# Side-chain changes in a minibinder against a rhodanese domain

The target is a rhodanese domain-containing protein from Acidobacteriota.

Target sequence: MSLIKSSTMCALLWITMVMTARSVLSQATSEAPKPPEFERITAEELKAKIARNEPVTILDVRSGDVYSRSDSKIRGAMFVRYRRLESRLAVPPLKDLPRSAEVVTYCSCPDEATSGRAAQVLLAAGFKRVRALKGGWLAWLDAGGQVEFKPRGQD

Starting binder sequence, the first baseline: SDELRRQIRRIIRLELQYLIAMIREYIEEKLEHEEEPDPEKIRKTIAKMIRHGLKILIQKIQNLIAAN

Folding the sequences together gives this model.
């Protein structure tokens, strides 16, 4: 039996295995769930909704360090640090929040990076009306939005 | 007065500590979640955060002086 036949079969099997692995990896990568896109709300829009007494749930997703050093938050906001958001969704009060409820997330980042990821977590959990506050905490202060004072040093 | 000076120093310390914490968290956010952070965008954002933090600090000091 020729060495050519044995070597050719091994090469074909190796090529097939490599091509199959590439196809599976490509399919898995292209089939991986993408984070949902999220929308933004301006500080002026949020002020107007609050002024009209429209029901809105405001989540403060600042880090524990930043939150504890701040003396204030958006009026009526609930603190849920971003790294605990998924686990907090499994327990009251967030577990019981209707998925049709309007939710606004905010953080310190002026580009909504952390609050945007929080919005994506909420959208993936089935919330239908989620927006991140454009410009974050600093944009709220610049717009003269109502604040609630809190003690420093708590996290 | 000595009490006013002590209150001003406290406000400066607390507001600067807060501003530093926000900037640190922003930088960590960009380094953790961006493959190629844009240094120019980060610099402009940090400058905006500093300007805003100083505006708040000045307002708190002015309010304290006006109350005394």
């Amino acid at each position: 039996m020729s060495l050519i036949k044995s070597s050719t079969m091994c090469a074909l099997l190796w090529i097939t295995m490599v091509m199959t692995a590439r196809s599976v990896l490509s399919q898995a990568t292209s089939e991986a769930p993408k984070p949902p896109e999220f929308e933004r709300i301006t500080a002026e829009e949020l002020k107007a909704k609050i002024a009209r007494n429209e029901p809105v749930t405001i989540l403060d997703v600042r880090s524990g360090d930043v939150y504890s050093r701040s003396d204030s938050k958006i009026r009526g906001a609930m603190f849920v640090r971003y790294r605990r958001l998924e686990s907090r969704l499994a327990v009251p009060p967030l577990k019981d929040l209707p998925r049709s409820a309007e939710v606004v997330t905010y953080c310190s980042c002026p580009d909504e990076a952390t609050s945007g990821r929080a919005a994506q977590v909420l959208l993936a959990a089935g919330f239908k009306r989620v927006r991140a506050l454009k410009g974050g905490w600093l944009a709220w202060l610049d717009a003269g939005g109502q604040v609630e004072f809190k003690p420093r040093g708590q996290d | 007065s000595d009490e006013l000076r002590r209150q001003i120093r406290r406000i400066i310390r607390l507001e600067l500590q807060y501003l530093i914490a926000m900037i640190r968290e922003y930088i960590e956010e960009k380094l953790e979640h961006e493959e190629e952070p844009d240094p120019e965008k980060i610099r402009k954002t940090i400058a905006k955060m500093i300007r805003h933090g100083l505006k708040i600090l000045i307002q708190k000091i002015q309010n304290l002086i006006a109350a005394n």

All structures and binding outcomes here are computed predictions, not measurements.

## 1. Arg24Tyr

Arg24, on the binder's first helix, forms a salt bridge with target Asp65. Replacing it with tyrosine is predicted to be neutral, and the baseline stays. Tyr24 finds no lasting partner, so the bridge seems dispensable.

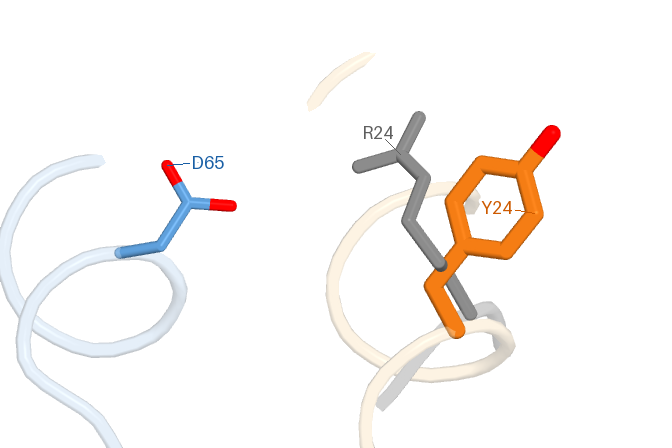
Arg24Tyr beside target Asp65, with the old side chain in gray, the new one in orange and target residues in blue. Throughout, dashed lines are the polar contacts of just the one model drawn; the discussion ignores those that don't recur across predictions.

## 2. Glu15Gln/Met22Tyr/Glu29Asp

On the same helix, Glu15 pairs with target Arg152, and Met22 lies against Val66, Ser108 and Leu138. Glu29 touches target Ala113, hydrogen-bonds to Thr114 and pairs with Arg117.

Predicted affinity falls, and the mutant is dropped. Gln15 disengages, Tyr22 leaves Val66 but bonds to the Ser108 backbone, and Asp29 keeps only its salt bridge. Binder Tyr18 and Tyr26 also lose contacts, so the bulkier ring may disturb its neighbors.

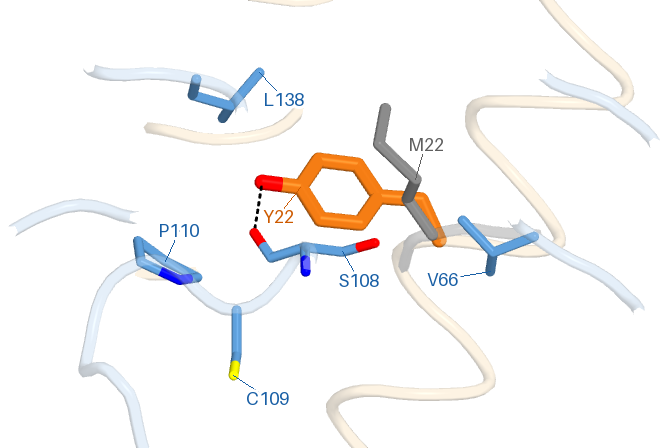
Met22Tyr with target Val66, Ser108, Cys109, Pro110 and Leu138.

## 3. Glu32Met

Glu32, late in the first helix, forms a salt bridge with target Arg83. With methionine here, predicted affinity is essentially unchanged, and the baseline stands. Met32 makes no steady contact, suggesting that this charge pair also adds little.

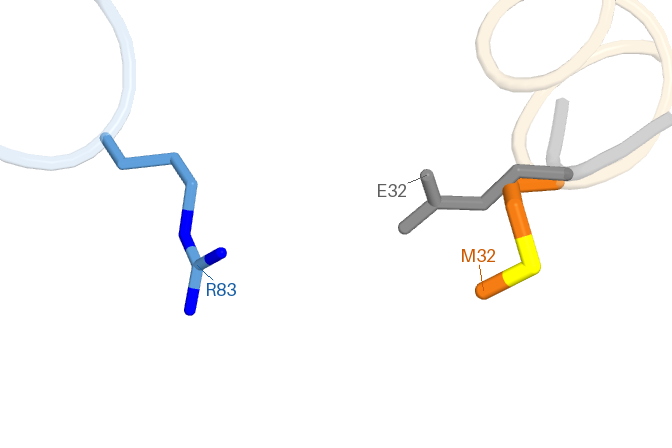
Glu32Met near target Arg83.

## 4. Leu14Asn/Glu29Arg

Leu14, on the first helix, rests against target Arg152, while Glu29 engages Ala113, Thr114 and Arg117. This pair of changes is predicted to weaken binding and is not kept. Asn14 still touches Arg152, but Arg29 loses the glutamate's contacts and approaches target Arg83. Charge repulsion is plausible, though Asn14 may share the cost.

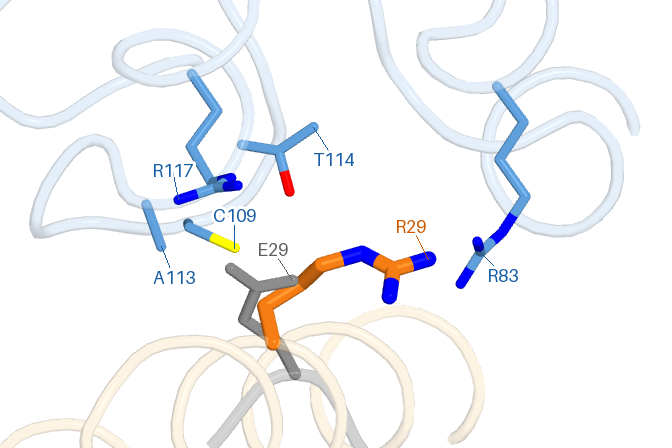
Glu29Arg with target Arg83, Cys109, Ala113, Thr114 and Arg117.

## 5. Lys48Tyr

Lys48, on the binder's second helix, has no steady contact with the target. Tyrosine is computed to be favorable, and this mutant becomes the baseline. Tyr48 lies against target Pro110 and Leu138 and hydrogen-bonds to Asp142. Its ring and hydroxyl seem well matched to a nonpolar patch with an acidic edge.

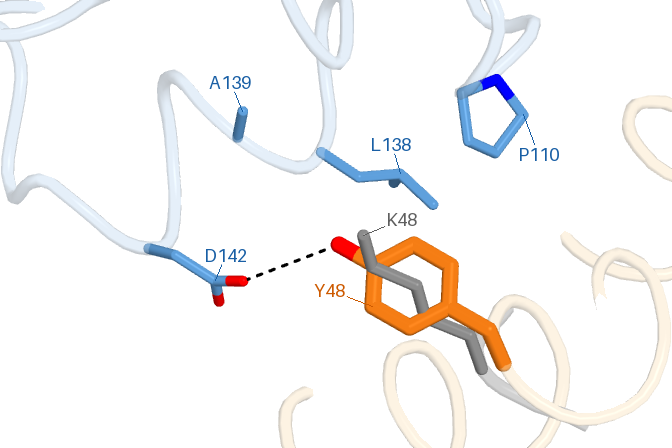
Lys48Tyr with target Pro110, Leu138, Ala139 and Asp142.

## 6. Arg24Ser

Serine now replaces the arginine that pairs with target Asp65. Predicted affinity holds roughly level, and the baseline keeps Arg24. The bridge disappears, as does binder Met22's contact with target Leu138. With both a large and a small replacement tolerated, position 24 appears permissive.

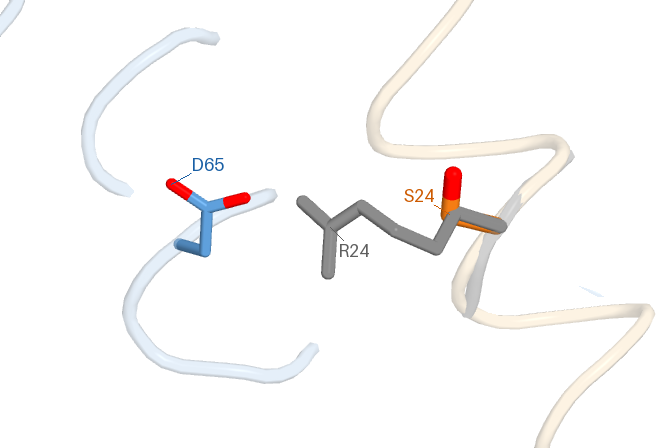
Arg24Ser beside target Asp65.

## 7. Tyr18His/Met22Asn/Lys60Arg

Tyr18, on the first helix, hydrogen-bonds to target Arg62 and Trp137 and touches Arg69 and Ser70. Met22 meets Val66, Ser108 and Leu138. On the second helix, Lys60 pairs with target Asp71, close to Arg152.

The combination is predicted to be neutral and is not adopted. His18 retains only Arg69 and Ser70, Asn22 trades nonpolar contacts for a hydrogen bond to Ser108, and Arg60 behaves like the lysine. The tyrosine's hydrogen bonds may be unnecessary.

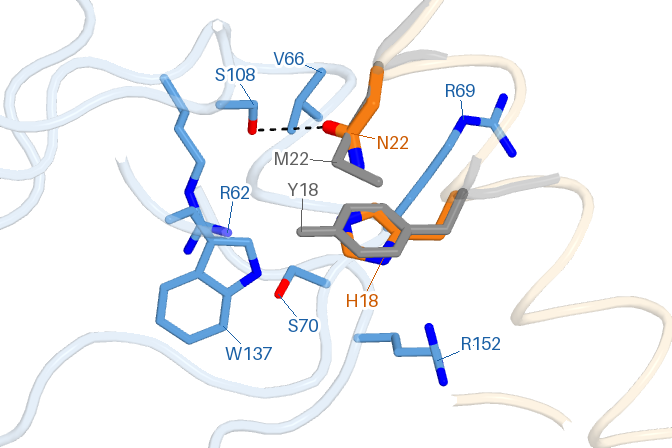
Tyr18His and Met22Asn with target residues including Arg62, Val66, Ser108 and Trp137.

## 8. Glu15Lys/Glu25Gly/Glu32Arg

Glu15 and Glu32 pair with target Arg152 and Arg83, respectively. Midway along the first helix, Glu25 hydrogen-bonds to target Ser63 and Ser108 and touches Val66.

Predicted affinity is lower, so the baseline stays. Gly25 and Arg32 make no steady contacts. Lys15 sits near the like charge of Arg152 and pairs with target Asp71, which binder Lys60 loses. Glycine may also loosen the helix, but these effects cannot be separated.

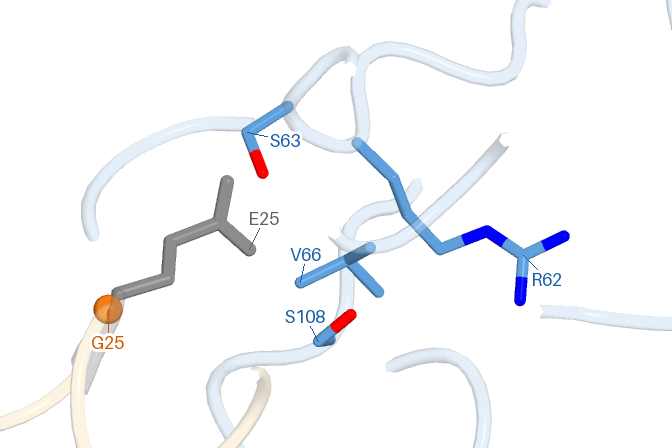
Glu25Gly with target Arg62, Ser63, Val66 and Ser108.

## 9. Leu14Asn/Glu15Met/Glu29Leu

Leu14 and Glu15 both contact target Arg152, and Glu29 reaches Ala113, Thr114 and Arg117. This mutant is predicted to be strongly deleterious and is discarded. Asn14 stays against Arg152, Met15 disengages, and Leu29 keeps only Ala113. Contacts also shift at binder positions 17, 18, 22 and 25. Losing salt bridges at both ends of the helix's contact face may unsettle its fit.

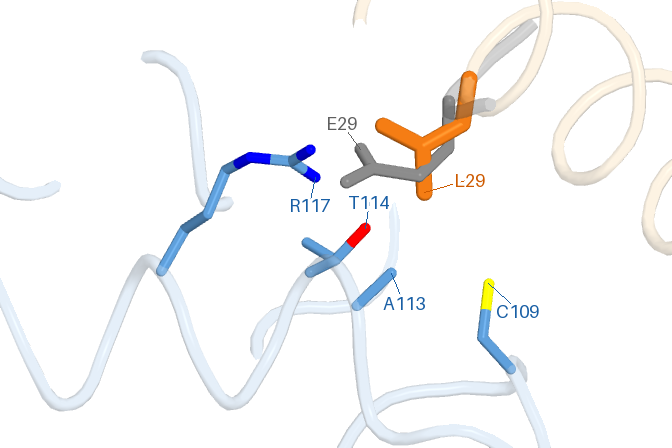
Glu29Leu with target Cys109, Ala113, Thr114 and Arg117.

## 10. Glu25Val/Glu29Asn/Lys30Met

Glu25 bonds to target Ser63 and Ser108, Glu29 to Thr114 and Arg117, and neighboring Lys30 pairs with Asp111. Replacing all three barely moves predicted affinity, and the baseline remains. Val25 touches Ser63 and Val66, Asn29 hydrogen-bonds to Arg117, and Met30 has no lasting partner. These charges seem replaceable together, perhaps because some contact survives.

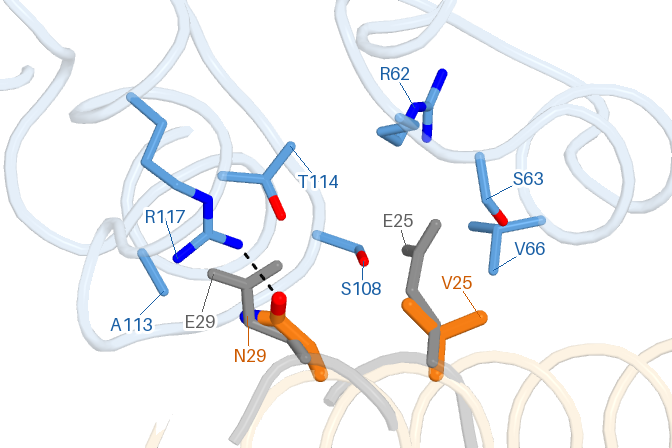
Glu25Val and Glu29Asn with target residues including Ser63, Val66, Thr114 and Arg117.

## 11. Glu15Gln/Glu32Asp

Glu15 pairs with target Arg152 but also lies near acidic Asp71, while Glu32 pairs with Arg83. The changes are computed to be neutral and are not carried forward. Gln15 only grazes Arg152, and Asp32 loses its partner. Attraction and repulsion may roughly cancel for Glu15, and Gln15 alone is unlikely to explain mutant 2.

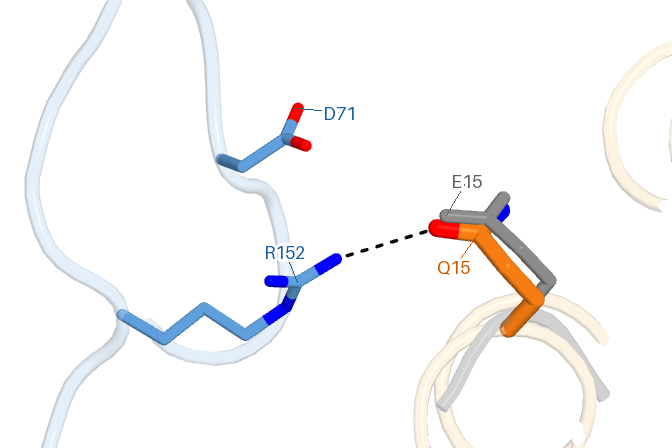
Glu15Gln with target Asp71 and Arg152.

## 12. Leu14Asp/Tyr18Leu

Leu14 leans on target Arg152, and Tyr18 bonds to Arg62 and Trp137 while touching Arg69 and Ser70. Predicted affinity rises, making this the new baseline.

Asp14 adds a salt bridge to Arg152. Leu18 gives up the hydrogen bonds but stays against Arg69 and Ser70, and binder Gln17 gains a hydrogen bond to Arg69. An acid suits this basic patch, and leucine favors helices, though neither change is tested alone.

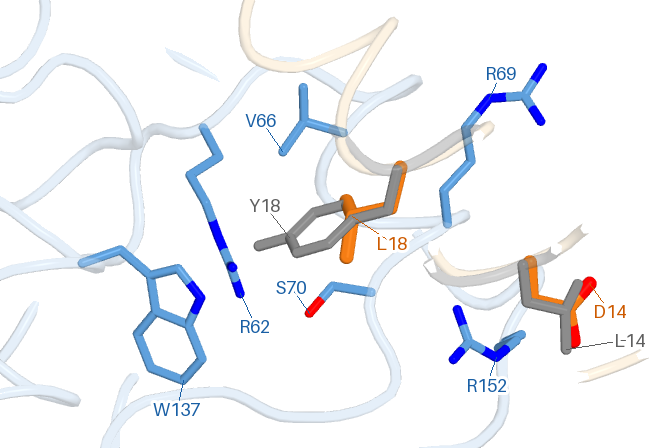
Tyr18Leu and Leu14Asp with target residues including Arg62, Arg69, Trp137 and Arg152.

## 13. Gln17Arg/Glu29Ala/His33Phe

Gln17 hydrogen-bonds to target Arg69, and Glu29 contacts Cys109, Ala113, Thr114 and Arg117. His33, at the end of the first helix, touches and bonds to Arg117. Together the changes are predicted to strengthen binding, and all three enter the baseline.

Phe33 lies against target Tyr82, Ala113, Thr114 and Arg117, with its backbone bonding to Arg117. Ala29 makes only slight contact and may leave room for the ring. Arg17 rests on Arg69 despite their like charges, and binder Ala21 and Tyr26 gain contacts with target Val66 and Pro110, respectively. Broader nonpolar packing probably helps, but the credit cannot be divided.

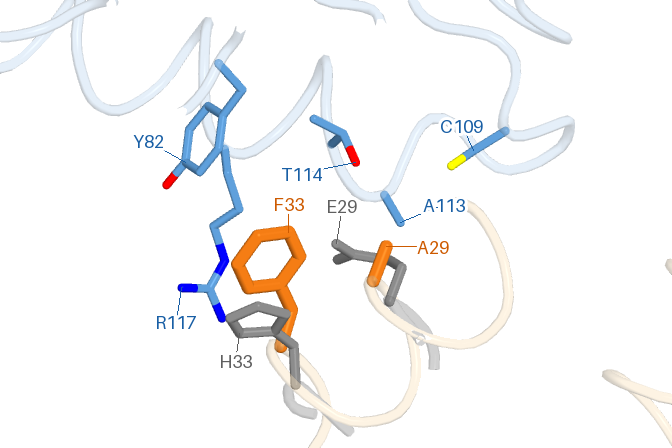
His33Phe and Glu29Ala with target Tyr82, Cys109, Ala113, Thr114 and Arg117.

## 14. Arg17Glu/Ala21Val/Lys30Glu

Along the first helix, Arg17 touches target Arg69, Ala21 touches Val66, and Lys30 pairs with Asp111. The mutant is computed to be unfavorable and is set aside.

Glu17 hardly reaches Arg69, while Val21 contacts Asp65, Val66 and Arg69. Glu30 faces the like charge of Asp111, which now pairs with binder Lys41. Binder Glu25 loses hydrogen bonds, and Tyr26 leaves target Pro110. Crowding by valine or repulsion at position 30 could be responsible.

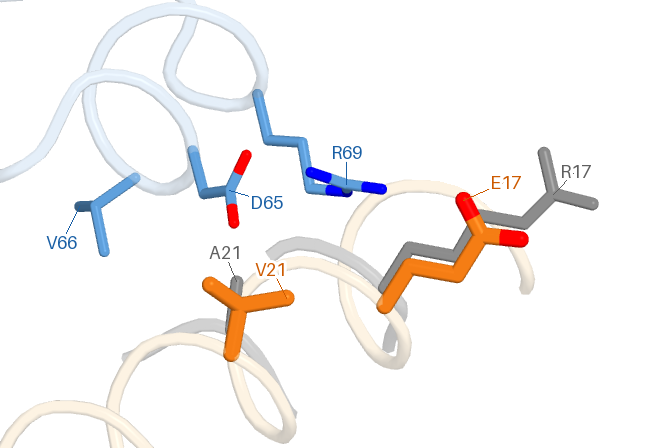
Ala21Val and Arg17Glu with target Asp65, Val66 and Arg69.

## 15. Leu18Glu

Leu18 sits against target Arg69 and Ser70. Glutamate leaves predicted affinity about the same, so leucine stays. Glu18 keeps those contacts, hydrogen-bonds to Ser70 and pairs with target Arg152. The cost of stripping water from the charge may offset these bonds.

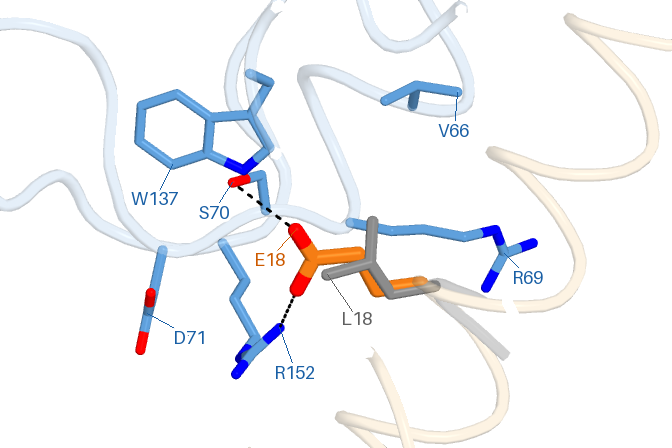
Leu18Glu with target residues including Arg69, Ser70 and Arg152.

## 16. Asp14Gln/Ala29Met

Asp14 pairs with target Arg152, and Ala29 brushes Cys109, Ala113 and Thr114. The result is predicted to be neutral, leaving the baseline in place. Gln14 touches Arg152 without a salt bridge, while Met29 reaches Tyr82, Ala113, Thr114 and Arg117. Binder Glu25 shifts partners and Tyr26 loses target Pro110, so gains and losses may balance.

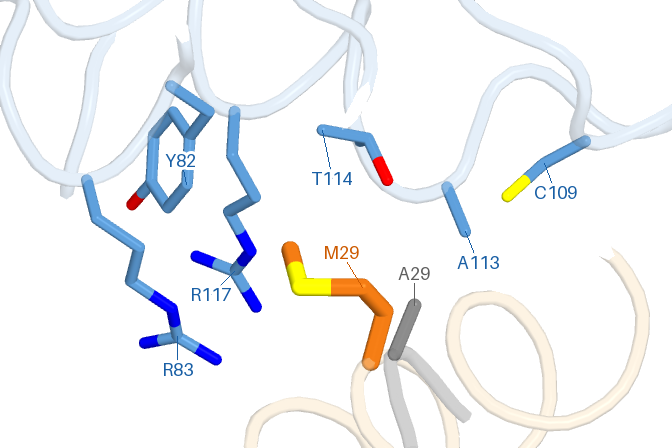
Ala29Met with target residues including Tyr82, Ala113, Thr114 and Arg117.

## What the predictions favor

The best design is mutant 13, which carries Leu14Asp/Gln17Arg/Tyr18Leu/Glu29Ala/His33Phe/Lys48Tyr. Its predicted affinity is far higher than the starting binder's, and its interface is modelled with confidence.

Final binder sequence: SDELRRQIRRIIRDELRLLIAMIREYIEAKLEFEEEPDPEKIRKTIAYMIRHGLKILIQKIQNLIAAN

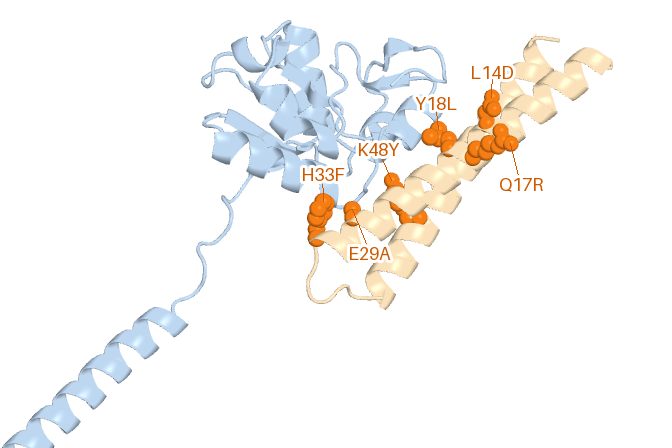
The final complex, with the target in pale blue, the binder in pale orange and side chains that differ from the start as orange spheres.

The predictions favor aromatic side chains on two target patches. The clearest case is tyrosine at binder position 48, covering Pro110 and Leu138 and bonding to Asp142. The other is phenylalanine at 33, against Tyr82, Ala113, Thr114 and Arg117, with alanine or methionine at 29. Binder Met22, Glu25 and Tyr26 span the target surface from Ser63 and Val66 to Pro110, while Thr45, Met49 and His52, never varied, support the second helix's contact.

Near target Arg152 and Arg69, the favored pairing is aspartate at binder position 14 with leucine or glutamate at 18. The salt bridges from positions 24 and 32 appear optional.

Changes to avoid, each seen only in combination, include positive charge at 15 or 29, negative charge at 30, glycine at 25, and added bulk at 21 or 22. The largest predicted loss comes from making both 15 and 29 nonpolar alongside Asn14, with histidine still at 33.